Reading the interface of a minibinder against a DUF3237 protein

The target is a bacterial DUF3237 domain-containing protein: MDDAKTEELLLEFTGHNTTRSIKAFAPEGISLESNLEGEAHGVFDSTFYATFDALAKPDGTIEYETRQIHTTTDGQTVLIELSGTSTRVSPTQNRFVGQNTFRTASEQLGWLNGITARHEGEYDPVVGEQRVRVYGTR

The starting binder is a helical miniprotein of 68 residues: MSFREEVKKYAKIARALGSGFQIDTVVALFSQNPKYSSLSSELREALRKAKSDEDFDKVVDSFLDKVS

Predicted complex (target, then binder):
């Protein structure tokens, strides 16, 4: 996979937490989940629902997996699966980086199915909002 | 590990998740411990009023001290 310099911006999405739940306290950290809702713009425009599953570790990092179901404005469904690592930068900002894949039956968007994309973003833990940029090579 | 140590450990881990998760973490730990579970409602209310990490920690210590 080429570095970020050869990638194009495919999507930007914003989201906010709707629910959250602690699953477990363990020696390795806090296991947790939350749901999110949001919207995306870019190679398609959509709204989405997401589930977020994470481990917050004693060293201050958070490892996560997220599944998003997007409904595009022209009626297509795109599943995005994301994973990555988040760290606290300040009381109002966590930064995260990771990778994600796409699954869709859409003929128009089918080119996404062959991509492993890179994402980066910010989360404001005070208001429960995130902003994300997704990069990939066609 | 003592309950006090456990609460302090997980409250610190949860700080990176934000104040809502941090409150939920401490309240859940109290709720799961029979010696402290009756304090959970009052604890949540007090933690909601904390204005800094220092205030948060003082509230947690105060409630731990109510039993031990």
């Amino acid at each position: 996979m080429d570095d970020a310099k050869t990638e194009e911006l495919l999507l930007e999405f914003t989201g906010h937490n709707t629910t959250r739940s602690i699953k477990a306290f363990a020696p390795e950290g806090i296991s947790l989940e939350s749901n999110l809702e949001g919207e995306a713009h870019g190679v398609f425009d959509s709204t989405f629902y997401a589930t977020f599953d994470a481990l917050a570790k004693p060293d201050g990092t958070i490892e996560y997996e997220t599944r998003q179901i997007h409904t595009t404005t022209d009626g297509q469904t795109v599943l995005i699966e994301l994973s990555g690592t988040s760290t606290r930068v300040s009381p109002t900002q966590n930064r995260f980086v990771g990778q994600n894949t796409f699954r869709t039956a859409s003929e128009q968007l089918g080119w996404l199915n062959g991509i492993t994309a890179r994402h980066e973003g910010e989360y404001d833990p005070v208001v429960g909002e995130q902003r994300v940029r997704v990069y990939g090579t066609r | 590990m003592s309950f006090r140590e456990e609460v302090k450990k997980y409250a610190k881990i949860a700080r990176a998740l934000g104040s809502g998760f941090q409150i939920d973490t401490v309240v859940a730990l109290f709720s799961q411990n029979p010696k402290y579970s009756s304090l959970s409602s009052e604890l949540r209310e007090a933690l909601r009023k904390a204005k800094s990490d220092e205030d948060f920690d003082k509230v947690v210590d105060s409630f731990l001290d109510k039993v031990s």

The site lies mostly on the target's strands, where Phe25, Ile30, Leu32, Ala56 and Ile62 offer a hydrophobic surface. The binder's first helix covers it with Tyr10, Ile13 and Leu17. Its second helix sets Phe21 and Asp24 against target Arg20, and Thr25, Ala28 and Leu29 against target Phe25.

All structures and effects here come from comparing computer-predicted interfaces, not from measurement. Each mutant is made from the incumbent, the best design so far, and is judged against it. Mutations are always in the binder.

What do Tyr10→Ile, Leu17→Met and Thr25→Glu do together?

Result: They are predicted to weaken binding greatly, leaving no reliable pose. Isoleucine cannot make Tyr10's hydrogen bond to the backbone of target Ala26, and Glu25 would bring a charge beside target Phe25. Either might be costly.

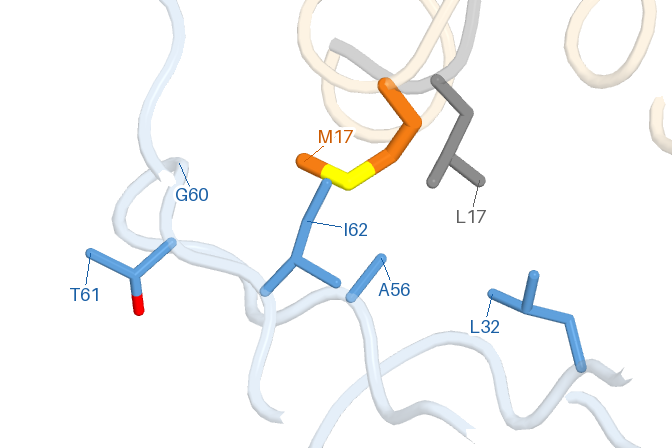
Leu17→Met laid onto the earlier pose near target Leu32, Ala56 and Ile62, with the old side chain gray, the new one orange and target residues blue. In every panel, a dashed line is a polar contact in that particular model; the text goes by what most predictions agree on, which may be fewer bonds.

How do Ala14→Leu and Arg15→Phe fare in the first helix?

Result: Predicted binding falls sharply, and the binder cannot be placed with confidence. The original residues only graze target Ile30 and Arg88, respectively, so lost contacts explain little.

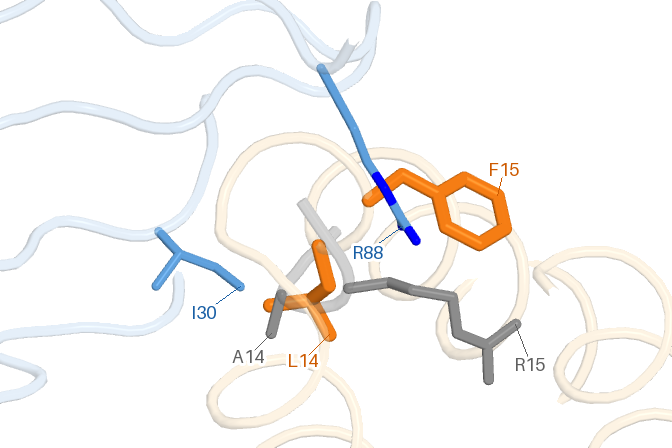
Ala14→Leu and Arg15→Phe near target Ile30 and Arg88.

What about Ile13→Val with Ala14→Phe?

Result: This pair is also predicted to weaken binding severely, with no dependable pose. Valine shortens a side chain resting on target Ile30, Ala56 and Pro58, while phenylalanine may need more room than position 14 has.

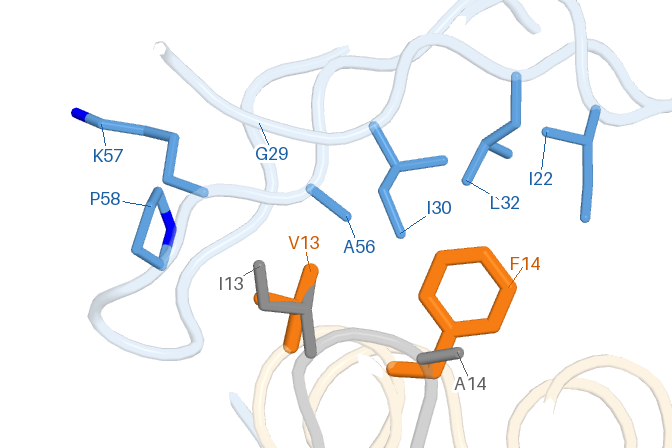
Ile13→Val and Ala14→Phe near target Ile30, Ala56 and Pro58.

How does the second helix take Asp24→Gly and Ala28→Pro?

Result: Binding is predicted to be much weaker, and the placement is uncertain. Glycine cannot keep Asp24's salt bridge to target Arg20, and both new residues tend to destabilize helices, which could unsettle the contact with target Phe25.

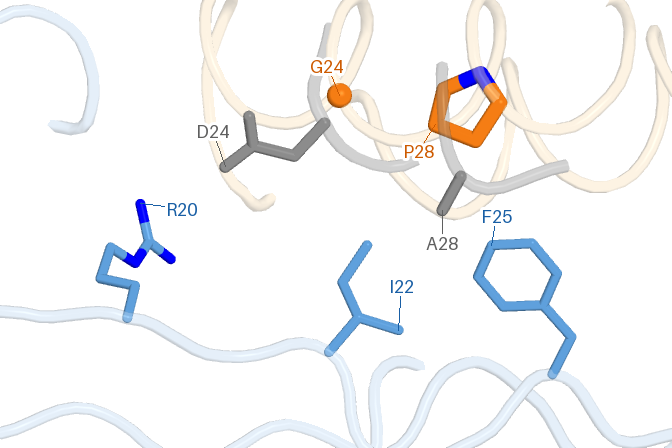
Asp24→Gly and Ala28→Pro near target Arg20 and Phe25.

What follows from Ala16→Gly, Leu17→Phe and Leu29→Met?

Result: The mutant is predicted to weaken binding. Gly16 keeps a backbone hydrogen bond to target Asn94, and Met29 stays on target Phe25. Phe17 trades target Ala56 for Phe52, Phe21 gains target Ile30, and Asp24 loses its salt bridge, suggesting that the binder sits differently.

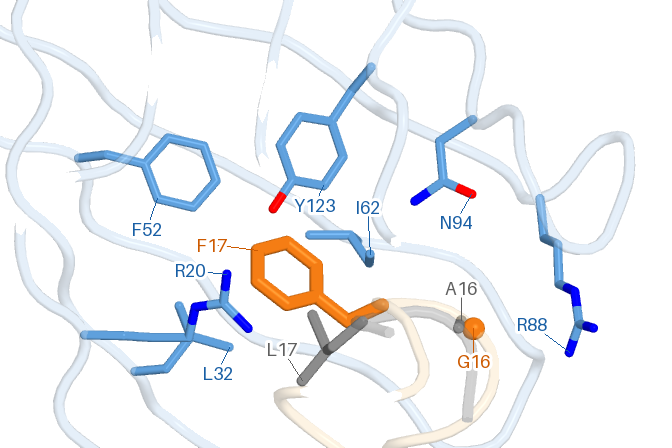
Leu17→Phe and Ala16→Gly near target Leu32, Phe52, Ile62 and Asn94.

What happens with Leu17→Ile and Phe21→Glu?

Result: Predicted binding is about the same, so the incumbent stays. Ile17 remains on the hydrophobic surface, exchanging target Ile62 for Ile30, and adds a backbone hydrogen bond to target Arg20. Glu21 gives up the ring's contact with target Leu32 but replaces Asp24 as the salt bridge partner of target Arg20. These trades may cancel.

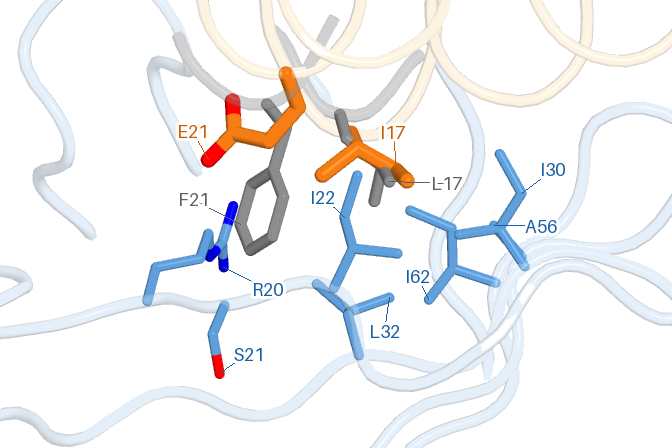
Leu17→Ile and Phe21→Glu near target Arg20, Ile30 and Leu32.

Do Lys9→Met and Tyr10→Trp help or hurt?

Result: They are predicted to weaken binding greatly, and no clear pose emerges. Lys9 only brushes the target, but Tyr10 nestles against target Phe25, Ala26 and Ile30. The larger tryptophan lacks its hydroxyl and may fit poorly.

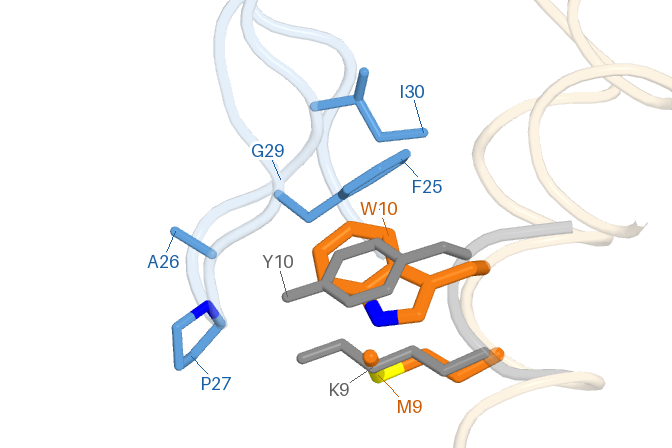
Lys9→Met and Tyr10→Trp near target Phe25, Ala26 and Pro27.

Where do Tyr10→Asn, Asp24→His and Leu29→Met lead?

Result: A large loss of binding is predicted, without a trustworthy pose. Tyr10's ring and Asp24's negative charge disappear together, so their costs cannot be separated.

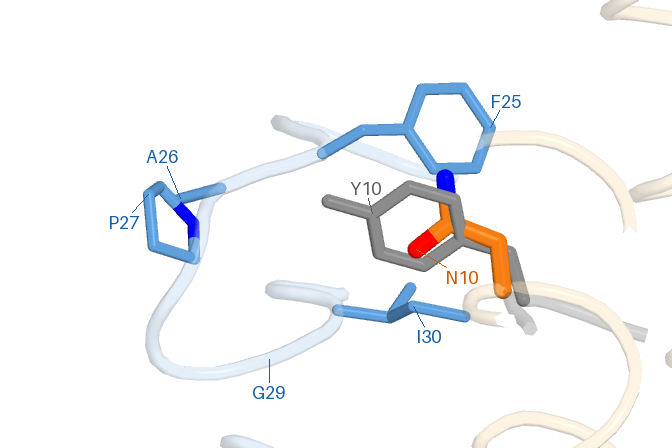
Tyr10→Asn near target Phe25, Ala26 and Ile30.

What if Tyr10→Gly accompanies Ala14→Arg?

Result: Modelled binding weakens drastically, and the pose is unresolved. Glycine removes the whole tyrosine side chain, while arginine would put a long, charged group near hydrophobic target Ile30.

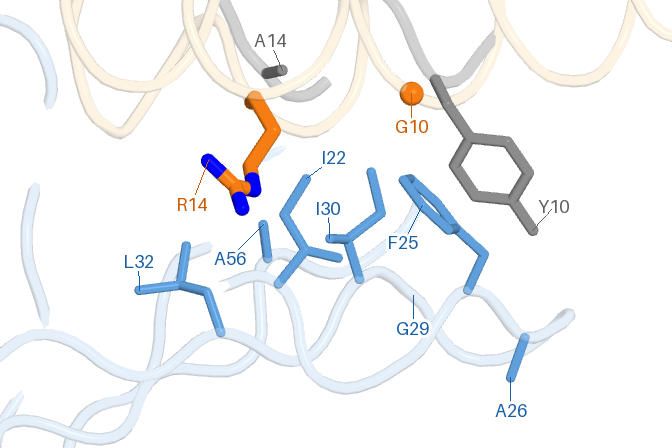
Tyr10→Gly and Ala14→Arg near target Phe25, Ala26 and Ile30.

How do Ala16→Val, Gly20→Ala and Asp24→Leu compare with the incumbent?

Result: They are predicted to weaken binding substantially, with no reliable placement. The backbones of Ala16 and Gly20 hydrogen-bond to target Asn94 and Arg20, respectively. Branched valine may hinder that close approach, and leucine cannot form Asp24's salt bridge.

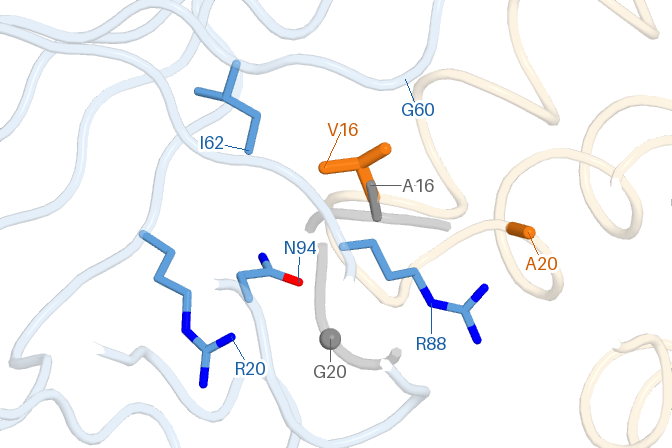
Ala16→Val and Gly20→Ala near target Arg20, Ile62 and Asn94.

What comes of Ala14→Trp with Gly20→Trp?

Result: Expected binding drops steeply, and the arrangement is uncertain. Every larger residue tried at position 14 has accompanied a large loss, which suggests limited room beside target Ile30, although none was tested alone.

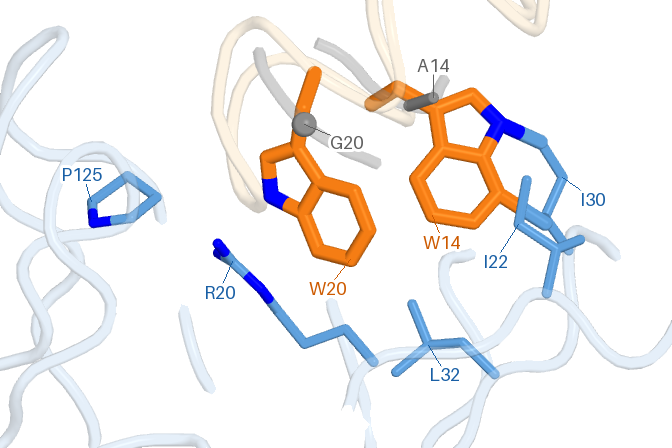
Ala14→Trp and Gly20→Trp near target Arg20 and Ile30.

What is the effect of Arg15→Ile, Ala16→Asn and Phe21→Glu?

Result: Binding is predicted to hold steady, and the mutations are not kept. Ile15, like the arginine, only skims target Arg88. Asn16 retains the backbone bond to target Asn94 and adds contact with target Gly60. Glu21 leaves target Leu32, stays against target Arg20 and hydrogen-bonds to target Tyr123.

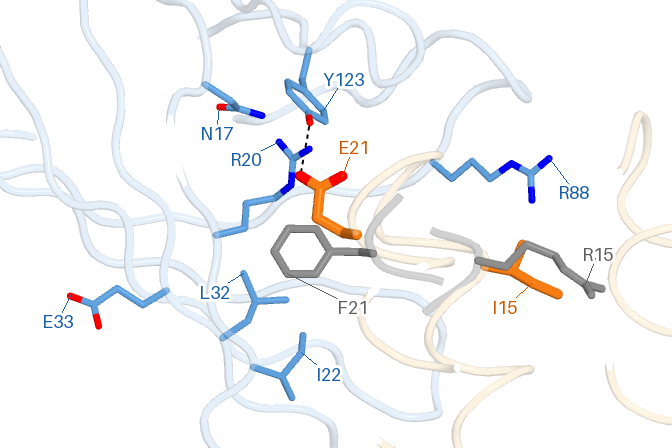
Phe21→Glu and Arg15→Ile near target Arg20, Arg88 and Tyr123.

How does the second helix take Ser19→Pro, Phe21→Tyr and Ala28→Met?

Result: The trio is predicted to strengthen binding greatly, and this mutant becomes the incumbent. Pro19 meets target Val126, where serine had no lasting contact. Tyr21 keeps the ring's contacts, adds target Ile22, and uses its hydroxyl to bond with the backbone of target Ser21 and Glu33. Met28 spans target Ile22 and Phe25, whereas alanine reached only the latter. Broader hydrophobic coverage plausibly helps, but no single mutation can take the credit.

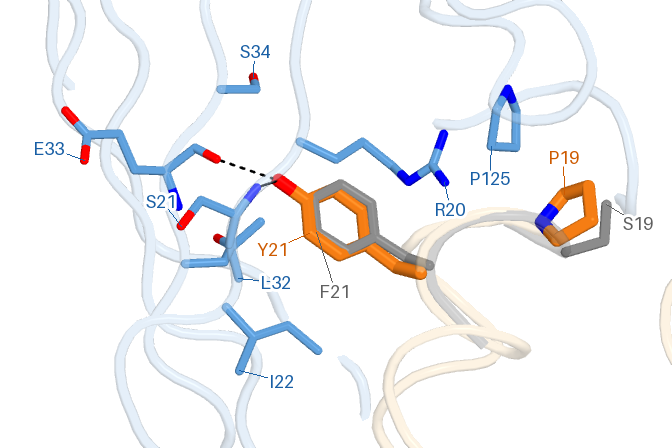
Phe21→Tyr and Ser19→Pro near target Arg20, Ser21, Ile22 and Glu33.

On this incumbent, what do Tyr10→Met and Ile13→Leu do?

Result: They are predicted to weaken binding sharply. Met10 keeps target Ile30 but loses target Phe25 and the hydrogen bond to target Ala26, while Leu13 loses target Ala56. Hydrophobic character alone seems insufficient for this pair of positions.

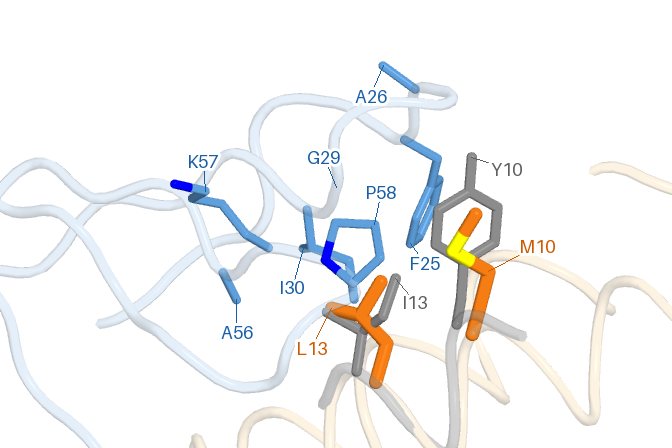
Tyr10→Met and Ile13→Leu near target Phe25, Ile30 and Ala56.

What about Tyr10→Glu with Asp53→Gln?

Result: Much weaker binding is predicted, with no settled pose. Glutamate would offer a charge to the nonpolar patch under Tyr10, and neutral glutamine cannot keep the salt bridge from Asp53, in the fourth helix, to target Arg88.

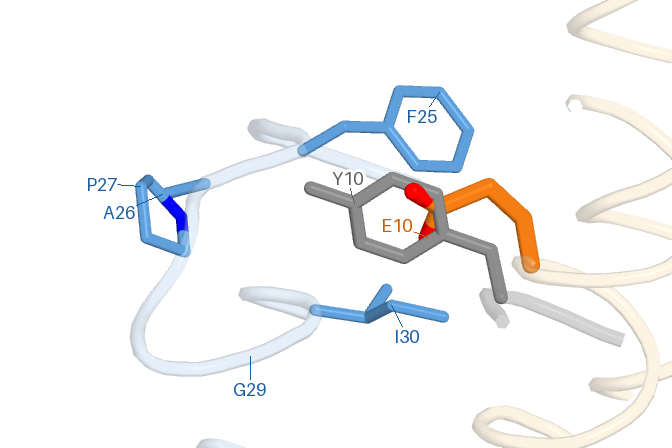
Tyr10→Glu near target Phe25, Ala26 and Ile30.

Do Ala16→Ser and Thr25→Val help or hurt?

Result: The pair is predicted to weaken binding. Val25 adds target Ile22 and Ile30 to its contacts, but polar Ser16 loses alanine's contact with target Ile62, and Tyr21 loses its bond to target Ser21. Extra packing in one place apparently fails to repay losses elsewhere.

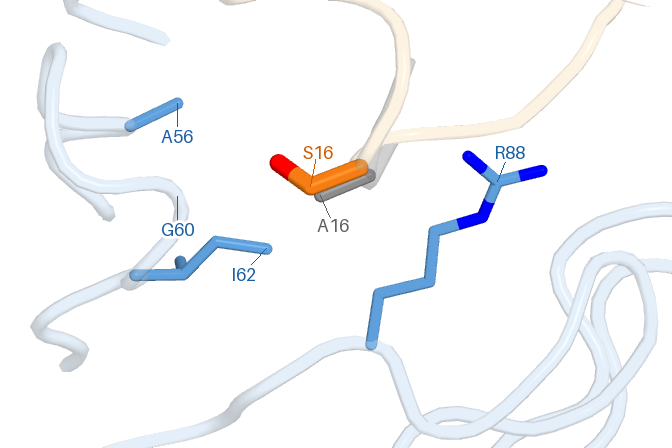
Ala16→Ser near target Gly60 and Ile62.

What follows from Leu17→Ala and Leu29→Ala?

Result: Computed binding weakens greatly. Ala17 only grazes target Leu32 and Ile62 and loses target Ala56, while Ala29 no longer reaches target Phe25. Methyl groups are probably too short to cover these surfaces.

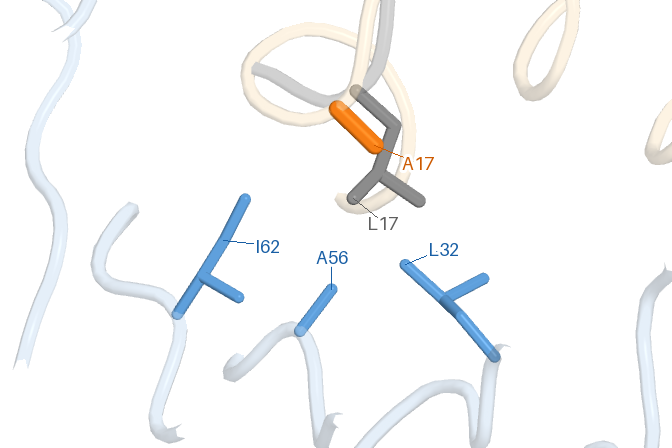
Leu17→Ala near target Leu32, Ala56 and Ile62.

What happens with Arg15→Ile and Gly20→His?

Result: They are predicted to strengthen binding, and both join the incumbent. Ile15 lies against target Arg88 and bonds to it through the backbone, His20 rests on target Arg20, and Leu17 gains target Ile30. Asp24's salt bridge and a hydrogen bond from Lys9 to target Pro27 are lost. Fuller contact with two previously grazed arginines may explain the gain, though Ile15 also appeared in a neutral mutant, so context seems to matter.

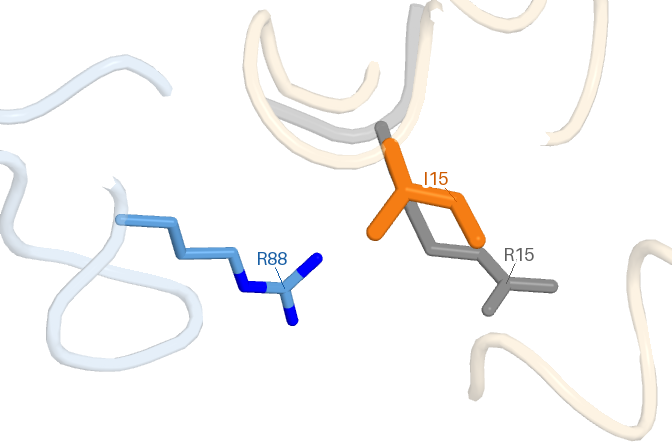
Arg15→Ile beside target Arg88.

How do Ser2→Thr and Tyr21→Glu fare?

Result: Predicted binding is essentially unchanged, and the incumbent stays. Position 2, in a loop, has no lasting target contact either way. Glu21 loses tyrosine's hydrogen bonds but still touches target Leu32 and forms a possibly compensating salt bridge with target Arg20. His20 leaves that arginine and bonds to the backbone of target Val126, while Ile15 loses its hydrogen bond.

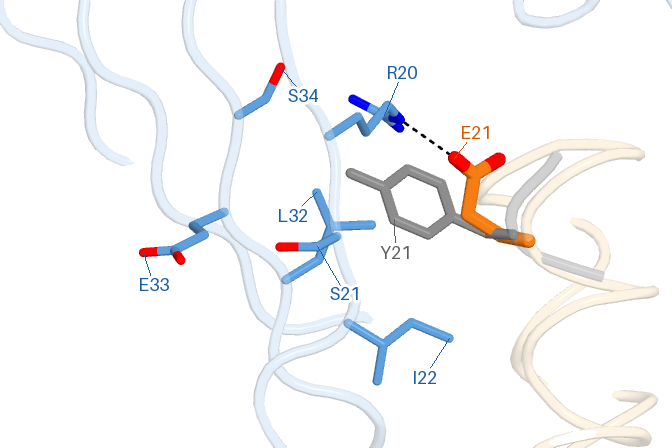
Tyr21→Glu near target Arg20, Ser21, Leu32 and Glu33.

The best design carries Arg15→Ile, Ser19→Pro, Gly20→His, Phe21→Tyr and Ala28→Met, and is predicted to bind far more strongly than the start: MSFREEVKKYAKIAIALGPHYQIDTVVMLFSQNPKYSSLSSELREALRKAKSDEDFDKVVDSFLDKVS

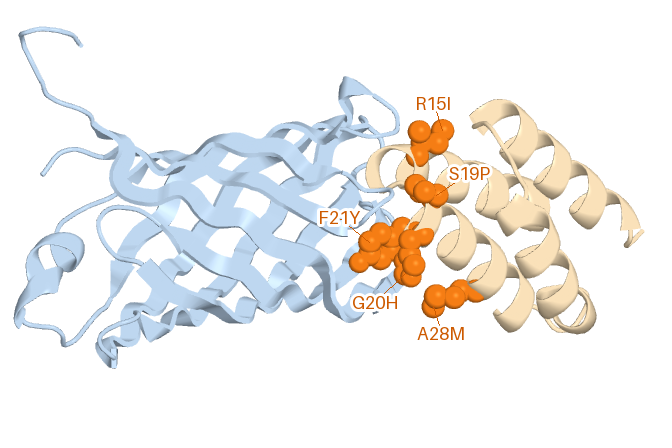
The final complex, with the target pale blue, the binder pale orange and the mutated side chains as orange spheres.

The predictions favor a binder that covers the target's hydrophobic strands with well-fitted side chains. Tyr10 supplies a ring for target Phe25 and Ile30 and a hydroxyl for the backbone of target Ala26. Ile13 and Leu17 supply aliphatic bulk over target Ile30, Leu32, Ala56 and Ile62, while small Ala16 sits close to target Asn94. Met28 and Leu29 cover target Phe25, and Pro19 extends the interface to target Val126.

At the polar edges, the predictions favor Ile15 and Asp53 beside target Arg88, and His20 and Tyr21 beside target Arg20. Position 21 also appears to accept glutamate, and the Asp24 salt bridge seems dispensable. The predictions argue against replacing Tyr10, enlarging Ala14, trimming both leucines to alanine, or putting glycine and proline in the middle of the second helix. Because every mutant combines mutations, each of these preferences remains an inference.